Biochemist: The target is a bacterial SMP-30/Gluconolactonase/LRE-like region domain-containing protein.

Target sequence: MAFDMNGNLYITDTAIGGDRLIPRAYQYPGLIRIEHSSIDNISEDGISFTFIPGVPNGIDFWEKEDAMVLVTMGGNDKPGGTAIYKLPIELFPMKTVPAPLFNDVGRADGIAFSPKGTIITSRFSGDLLAIPINGQPRSLILEPFKAPADHRLLTLEDGSSILAVPEQDRTDPKPWNQNVKIIKIPKKF

Starting minibinder: MEFLREIELPLRSAVTGKPYRMVVRFYRVNDRYAALAEVRDPDGREVARASALSLYRGRPFAAFRRR

Co-folded model of the target and the binder:
Amino acid sequence: MAFDMNGNLYITDTAIGGDRLIPRAYQYPGLIRIEHSSIDNISEDGISFTFIPGVPNGIDFWEKEDAMVLVTMGGNDKPGGTAIYKLPIELFPMKTVPAPLFNDVGRADGIAFSPKGTIITSRFSGDLLAIPINGQPRSLILEPFKAPADHRLLTLEDGSSILAVPEQDRTDPKPWNQNVKIIKIPKKF
Amino acid sequence: MEFLREIELPLRSAVTGKPYRMVVRFYRVNDRYAALAEVRDPDGREVARASALSLYRGRPFAAFRRR
């Protein structure tokens, strides 16, 4: 989940394993939005839901674009497939989402943004997908991730970035065997 | 870390109709806001969690509600 610049909270409803957890008042998984005003006042008027095609997963706020960006991890029986959505904050609350920014990205989780506006997402295939503003998507194959989770990007003073990618071996019954990989992202991204 | 407010949202399985409960807790952390969300099944077992930290500094939540 992520905050926008106005303090509104955005929560993706991920239906893992075909079981979708949806609000009882609604029939579809998607994006839950809690307006900042609803935090201080007990009112459901500030809680809204947006249908997202596919299975929404990682979400983050893109400050430079004033937009929420999320990935979907569709399946054979899921509408929307795998995509990246850019959702401008000014359009909320929205019922109908715009066309995805990119389709068929593979099953992804984390979302981050480079200083140059490159979208960086971790995929369950075990790589990073980098999508420059004016370029083609490309795989940054470093080492296979084991079930990557949400990641964080830090930009250094020299203009390069590091990405911290949590991972876990889901075949391991003991969750304390998790790792965090540190990946350097070149300045050109 | 200062607790501010809690919001509860009832959820259900789209497949089985099984009831779940999401609780979102809001905090002040230094000059920022944080949110922690937990989802529990009917037996009280935690099945999901998430967190966020705001980009804003020094603003109370009330400052965003001028409408």

Structural biologist: All structures here are computed, as is every verdict on whether binding rises, falls or holds; nothing is measured.

Biochemist: The first round changes the binder's Leu9 to Arg, Tyr20 to Phe and Phe61 to Leu. The originals touch target Ile32, Leu21 and His36, respectively. Which way does binding move?

Structural biologist: Downward, by prediction, with no reliable binding pose. A charge beside greasy Ile32 may be costly, but the three replacements cannot be separated.

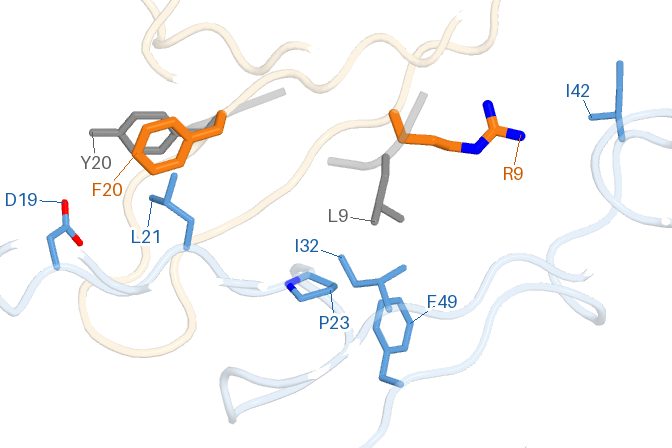
Leu9 to Arg and Tyr20 to Phe, overlaid on the earlier pose near target Leu21 and Ile32, with old side chains gray, new ones orange and target residues blue. Only one of the repeated predictions is pictured each time, with dashes for its possible hydrogen bonds; the description keeps to bonds found in a majority of the models.

Biochemist: Binder Tyr56, in a loop, rests against target Met5. Does Tyr56 to Arg weaken or strengthen the grip?

Structural biologist: Neither; the predicted grip is essentially unchanged. Arginine only grazes target Met5 and Glu63, so the ring seems dispensable.

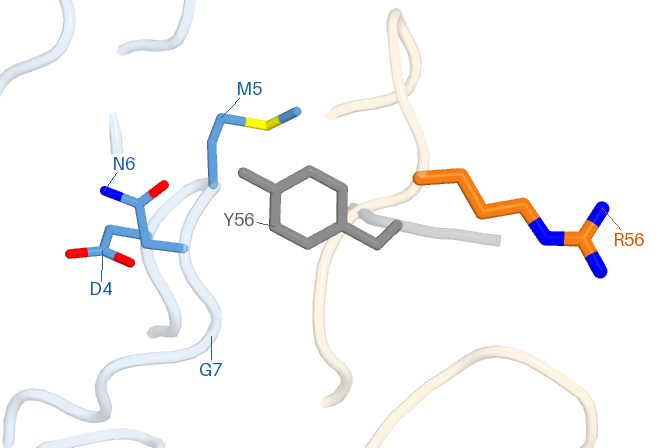
Tyr56 to Arg near target Asp4, Met5 and Asn6.

Biochemist: Next come Leu11 to Ala, Phe26 to Met and Ala62 to Ile. Leu11 meets target Ile22 and Pro23, Phe26 meets target Phe3, Leu9, Ile34 and Ile39, and Ala62 has no stable partner. How does this compare with the parent sequence?

Structural biologist: It falls short in predicted affinity and has no convincing pose. Trimming leucine and removing the ring probably leave gaps against two hydrophobic patches.

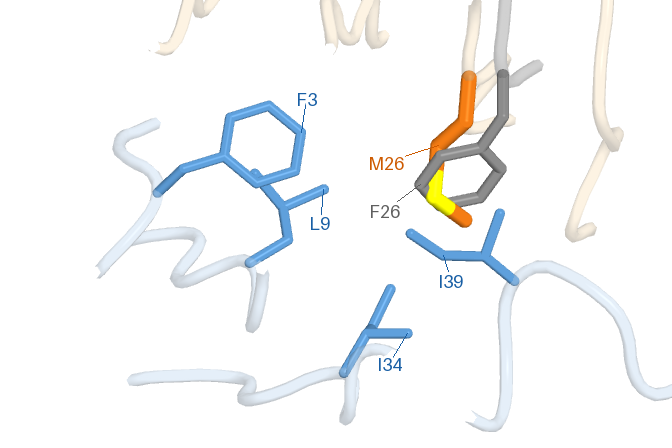
Phe26 to Met among target Phe3, Leu9, Ile34 and Ile39.

Biochemist: Binder Ser51 brushes target Met1, and Tyr56 still lies on Met5. Do Ser51 to Ala and Tyr56 to Ser strengthen binding?

Structural biologist: No, predicted binding stays about the same. Ala51 also brushes Met1, while Ser56 makes no lasting contact, again suggesting that the ring adds little. The starting design remains the parent sequence.

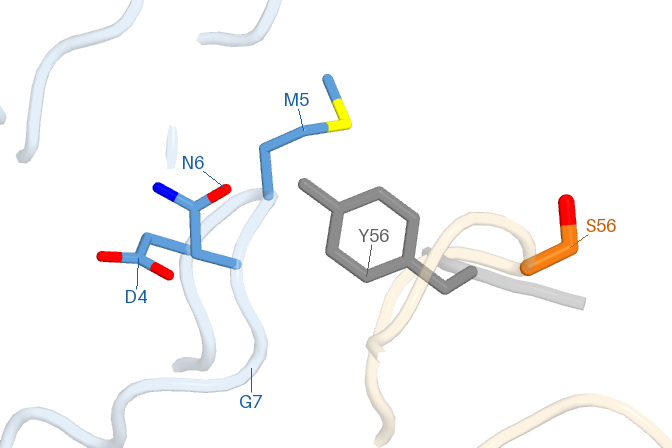
Tyr56 to Ser near target Met5 and Asn6.

Biochemist: What about Ala14 to Glu, Leu55 to Lys and Gly58 to Asn, all in loops? Ala14 touches target Arg20 and pairs with its backbone, Leu55 contacts target Met5 and Phe61, and Gly58 holds nothing steadily. Which way does binding go?

Structural biologist: Upward, in the prediction, and this becomes the parent sequence. Glu14 keeps the pairing and adds a salt bridge to target Lys78, packing against Ile22 and a backbone hydrogen bond to Asp19. Lys55 forms a salt bridge with target Asp60 and a hydrogen bond to the Phe61 backbone, while Asn58 skims Met5 and Gly7. Complementary charges plausibly help, though no replacement is tested alone.

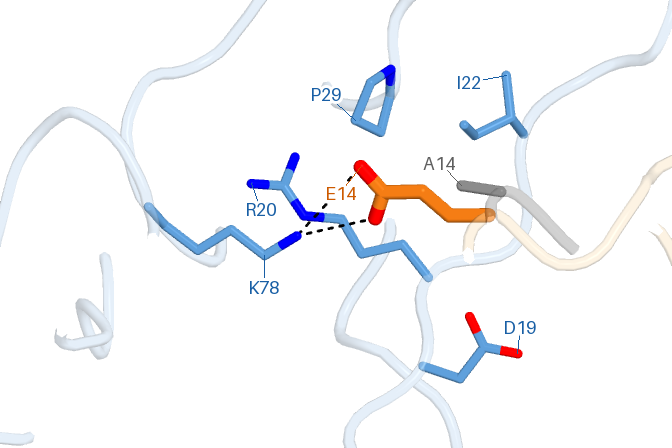
Ala14 to Glu beside target Asp19, Arg20, Ile22 and Lys78.

Biochemist: This round has Leu4 to Ile, Phe26 to Glu and Arg66 to His. Leu4 leans on target Ile39, Phe26 sits in its hydrophobic patch, and Arg66 grazes target Asn6. Is the grip tighter or looser?

Structural biologist: Looser, as modelled. Glu26 scarcely reaches target Leu9, Ile34 and His36, and Ile4 hardly meets Ile39. His66 finds target Met5, but binder Tyr33 loses its contacts with target Ile39 and Asp40. A carboxylate in place of a well-packed ring is the likeliest cause.

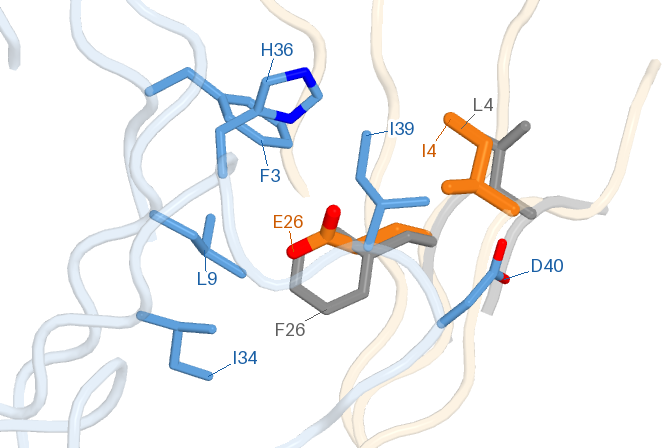
Phe26 to Glu and Leu4 to Ile near target Phe3, Leu9, Ile34 and Ile39.

Biochemist: Binder Ala35 lies against target Phe3 and Leu9, and Lys55 bonds to target Asp60 and Phe61. How do Ala35 to Tyr and Lys55 to Tyr compare with the parent sequence?

Structural biologist: They fall far short in the prediction, which finds no dependable pose. A ring may not fit where a methyl group already reaches the target, and tyrosine cannot supply lysine's charge.

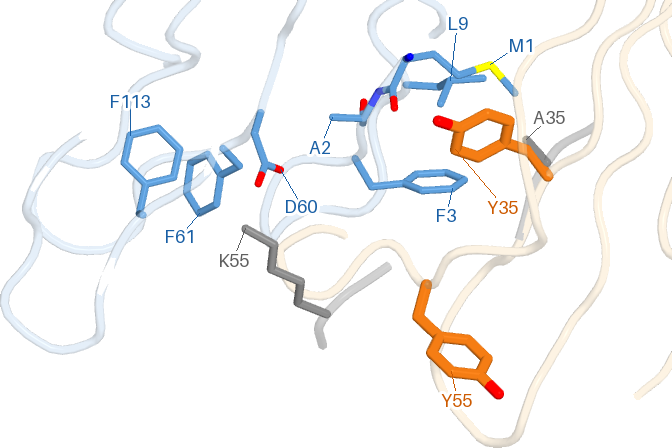
Ala35 to Tyr and Lys55 to Tyr, overlaid on the earlier pose near target Phe3, Leu9, Asp60 and Phe61.

Biochemist: Do Val15 to Ala, Val24 to Leu and Arg65 to Ser strengthen binding? Val15 touches target Asp19 and bonds to it through its own backbone. Val24 lightly contacts target Leu9, Ile11 and Ile34, and Arg65 brushes Met5.

Structural biologist: No, computed binding holds level, so none is kept. Ala15 preserves both Asp19 contacts, Leu24 settles against Ile11, and Ser65 grazes target Asp40, while binder Tyr33 loses its hydrogen bond there. Small gains and losses may cancel.

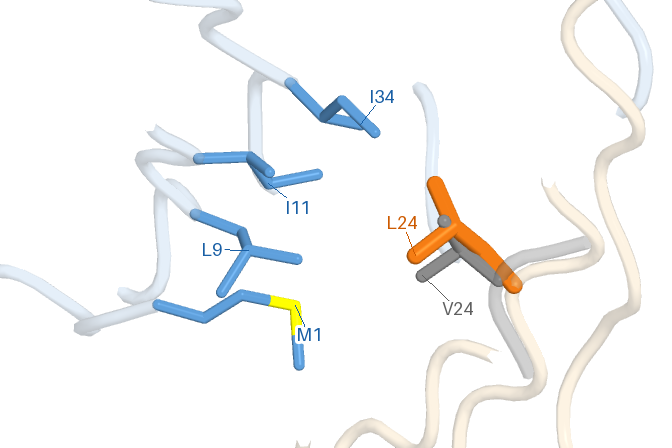
Val24 to Leu near target Leu9, Ile11 and Ile34.

Biochemist: Now take Leu9 to Lys, Lys55 to Ala and Asn58 to Gln. Leu9 contacts target Ile32, Lys55 holds Asp60 and the Phe61 backbone, and Asn58 skims Met5 and Gly7. Where does binding move?

Structural biologist: Sharply downward, by prediction, leaving no trustworthy pose. This again puts a charge at a hydrophobic contact and also removes a salt bridge; either could be responsible.

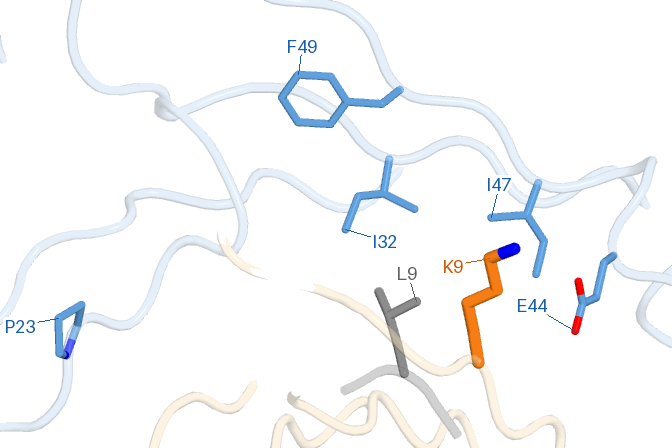
Leu9 to Lys near target Pro23, Ile32 and Ile47.

Biochemist: Binder Ala50, on the fourth strand, touches target Met1. What does Ala50 to Asn do to the grip?

Structural biologist: It strengthens the predicted grip and joins the parent sequence. Asn50 keeps Met1 and also reaches target Ala15. No new hydrogen bond appears, so the benefit may come from filling a little more space.

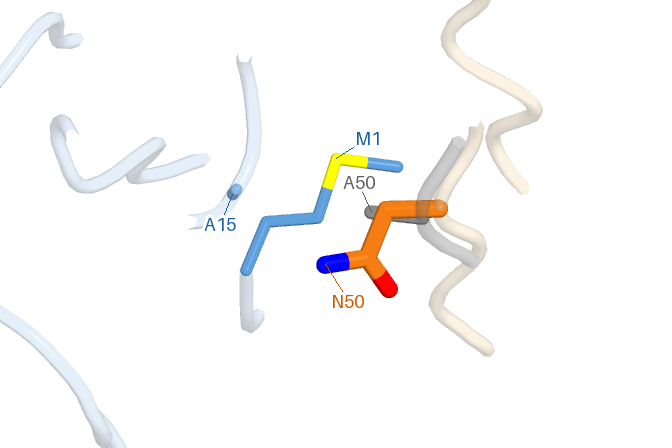
Ala50 to Asn beside target Met1 and Ala15.

Biochemist: Binder Arg5 hydrogen-bonds to the backbone of target Ser38 and Asn41 and lies along Ser38, Ile39 and Ile42. Tyr20 covers target Leu21. How do Arg5 to Met and Tyr20 to Asn fare against the parent sequence?

Structural biologist: Far worse in predicted affinity. The binder's Met5 retains only Ile39, and Asn20 has no steady partner. The pose shifts, and binder Pro10 loses its backbone pairing with target Arg24. Methionine cannot donate arginine's side-chain hydrogen bonds, and asparagine offers little greasy surface, so both may contribute.

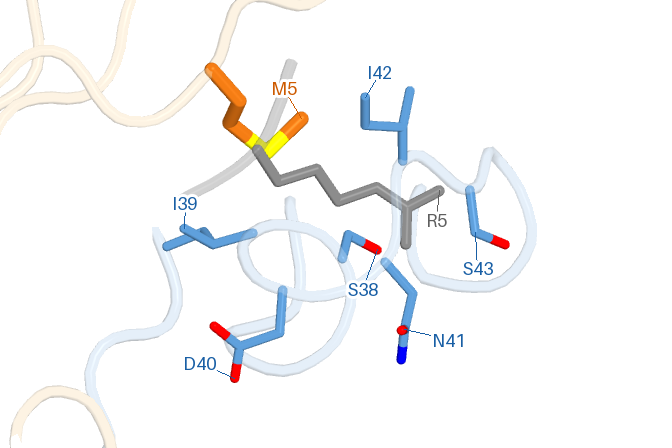
Arg5 to Met near target Ser38, Ile39, Asn41 and Ile42.

Biochemist: Binder Ser54 touches target Phe3. Tyr56 by now contacts target Asp4, Met5, Phe61 and Glu63, with a hydrogen bond to the last. Do Ser54 to Met and Tyr56 to Arg strengthen binding?

Structural biologist: Yes, in the model they do, and both are carried forward. Met54 spans target Phe3, Met5 and Gly7, Arg56 only brushes Met5 and Glu63, and binder Lys55 gains contact with Glu63. Methionine's longer nonpolar reach is the likelier explanation, since Arg56 alone was neutral, though in a different parent sequence.

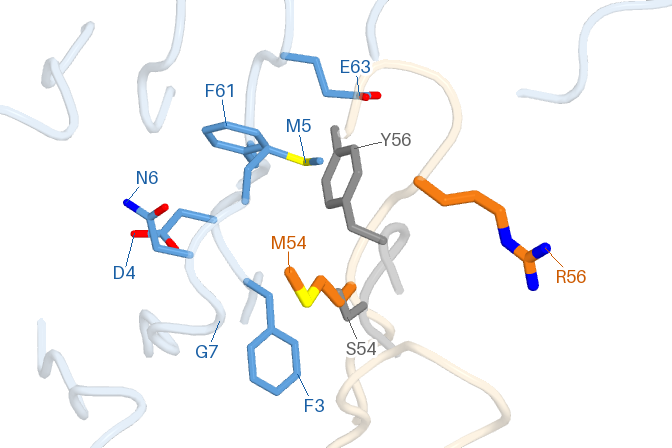
Ser54 to Met and Tyr56 to Arg near target Phe3, Met5, Gly7 and Glu63.

Biochemist: Next are Ile7 to Met and Arg12 to Glu, on the first strand. Ile7 grazes target Ile34, Ser38 and Ile47. Arg12 pairs with the backbone of target Ile22 and hydrogen-bonds to that of Tyr26. Which way does binding go?

Structural biologist: Downward, as computed. Met7 packs against Ile34 and Ile47, but binder Leu9 loses its own contact with Ile47. Glu12 keeps the pairing and drops the Tyr26 bond, probably because a carboxylate cannot donate to a backbone carbonyl.

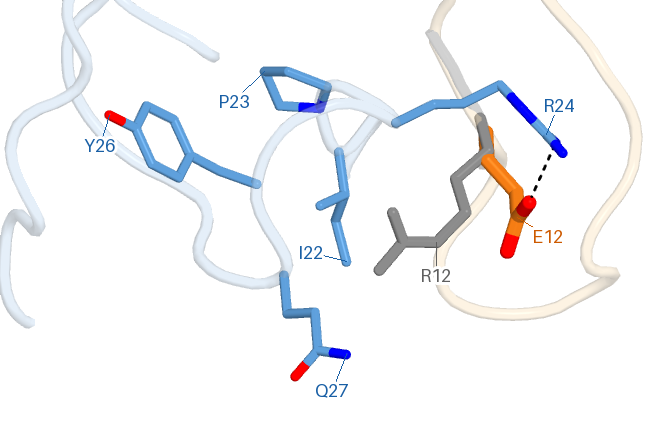
Arg12 to Glu near target Ile22, Arg24 and Tyr26.

Biochemist: Consider Glu14 to Ala, Tyr33 to Leu and Met54 to Thr. Glu14 now forms salt bridges with target Arg20 and Lys78 and touches Ile22. Tyr33 contacts target Phe3, Gly7, His36 and Ile39 and hydrogen-bonds to Asp40. Met54 spans Phe3, Met5 and Gly7. Does the grip weaken or strengthen?

Structural biologist: The predicted grip weakens greatly. Ala14 loses both salt bridges and Ile22, Leu33 loses His36 and Asp40, and Thr54 reaches only Phe3. A new salt bridge from binder Arg56 to target Glu63 apparently cannot compensate for three shortened side chains.

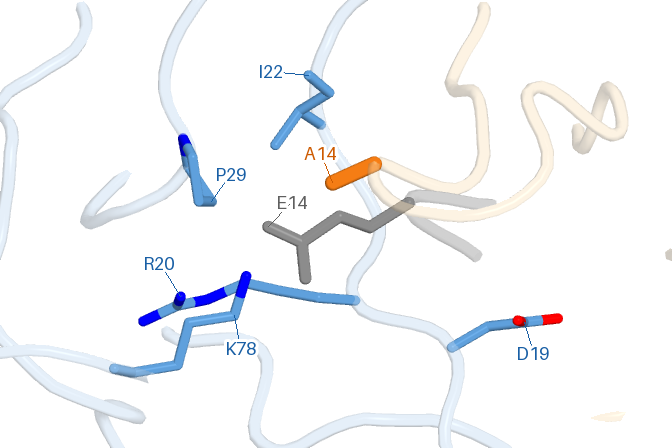
Glu14 to Ala beside target Arg20, Ile22 and Lys78.

Biochemist: Binder Val15 still touches target Asp19 and bonds to it through the backbone. How does Val15 to Lys compare with the parent sequence?

Structural biologist: It matches closely in predicted affinity and is not kept. Lys15 makes the same contacts, with no salt bridge. As alanine also preserved them, the backbone probably matters most here.

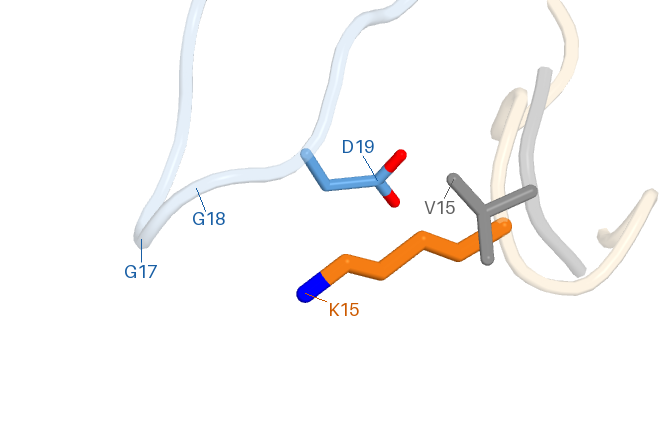
Val15 to Lys near target Gly17, Gly18 and Asp19.

Biochemist: Binder Tyr20 covers target Leu21, and Ala35 meets target Phe3 and Leu9. Do Tyr20 to Ala and Ala35 to Phe strengthen binding?

Structural biologist: No, predicted binding gets much weaker, and no credible pose emerges. Crowding at 35 would fit the earlier tyrosine result, though uncovering Leu21 could also explain it.

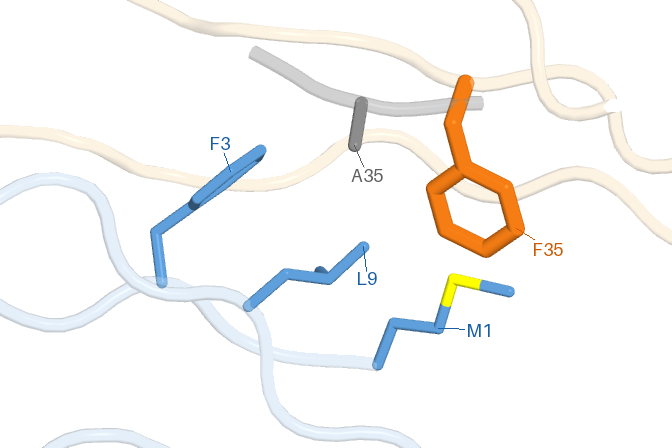
Ala35 to Phe near target Met1, Phe3 and Leu9.

Biochemist: Which design comes out best, and what does this target want?

Structural biologist: The best carries Glu14, Asn50, Met54, Lys55, Arg56 and Asn58, and is predicted to bind far better than the start, with a confidently modelled interface.

Best design: MEFLREIELPLRSEVTGKPYRMVVRFYRVNDRYAALAEVRDPDGREVARNSALMKRRNRPFAAFRRR

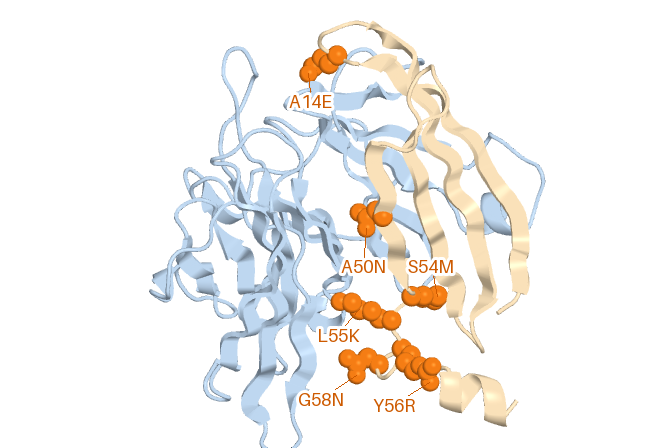
The final complex, with the target pale blue, the binder pale orange and side chains that differ from the start as orange spheres.

Structural biologist: The predictions favor a hydrophobic center: binder Phe26 and Tyr33 against target Phe3 and Ile39, a small Ala35 beside them, and Met54 reaching target Met5. Binder Leu9, Leu11 and Tyr20 cover further nonpolar surface, while the backbone at 10, 12 and 14 pairs with target Arg24, Ile22 and Arg20.

Around this, they favor arginines at binder 5 and 12 to bond with the target's backbone, Glu14 facing target Arg20 and Lys78, and Lys55 facing Asp60. Asn50, next to target Met1, is the only predicted gain traced to a single replacement. Binder positions 15 and 56 tolerate variety.

The predictions argue against charges at binder 9 or 26, rings at 35, small side chains at 20 and removing the salt bridges, though each warning rests on replacements made in combination.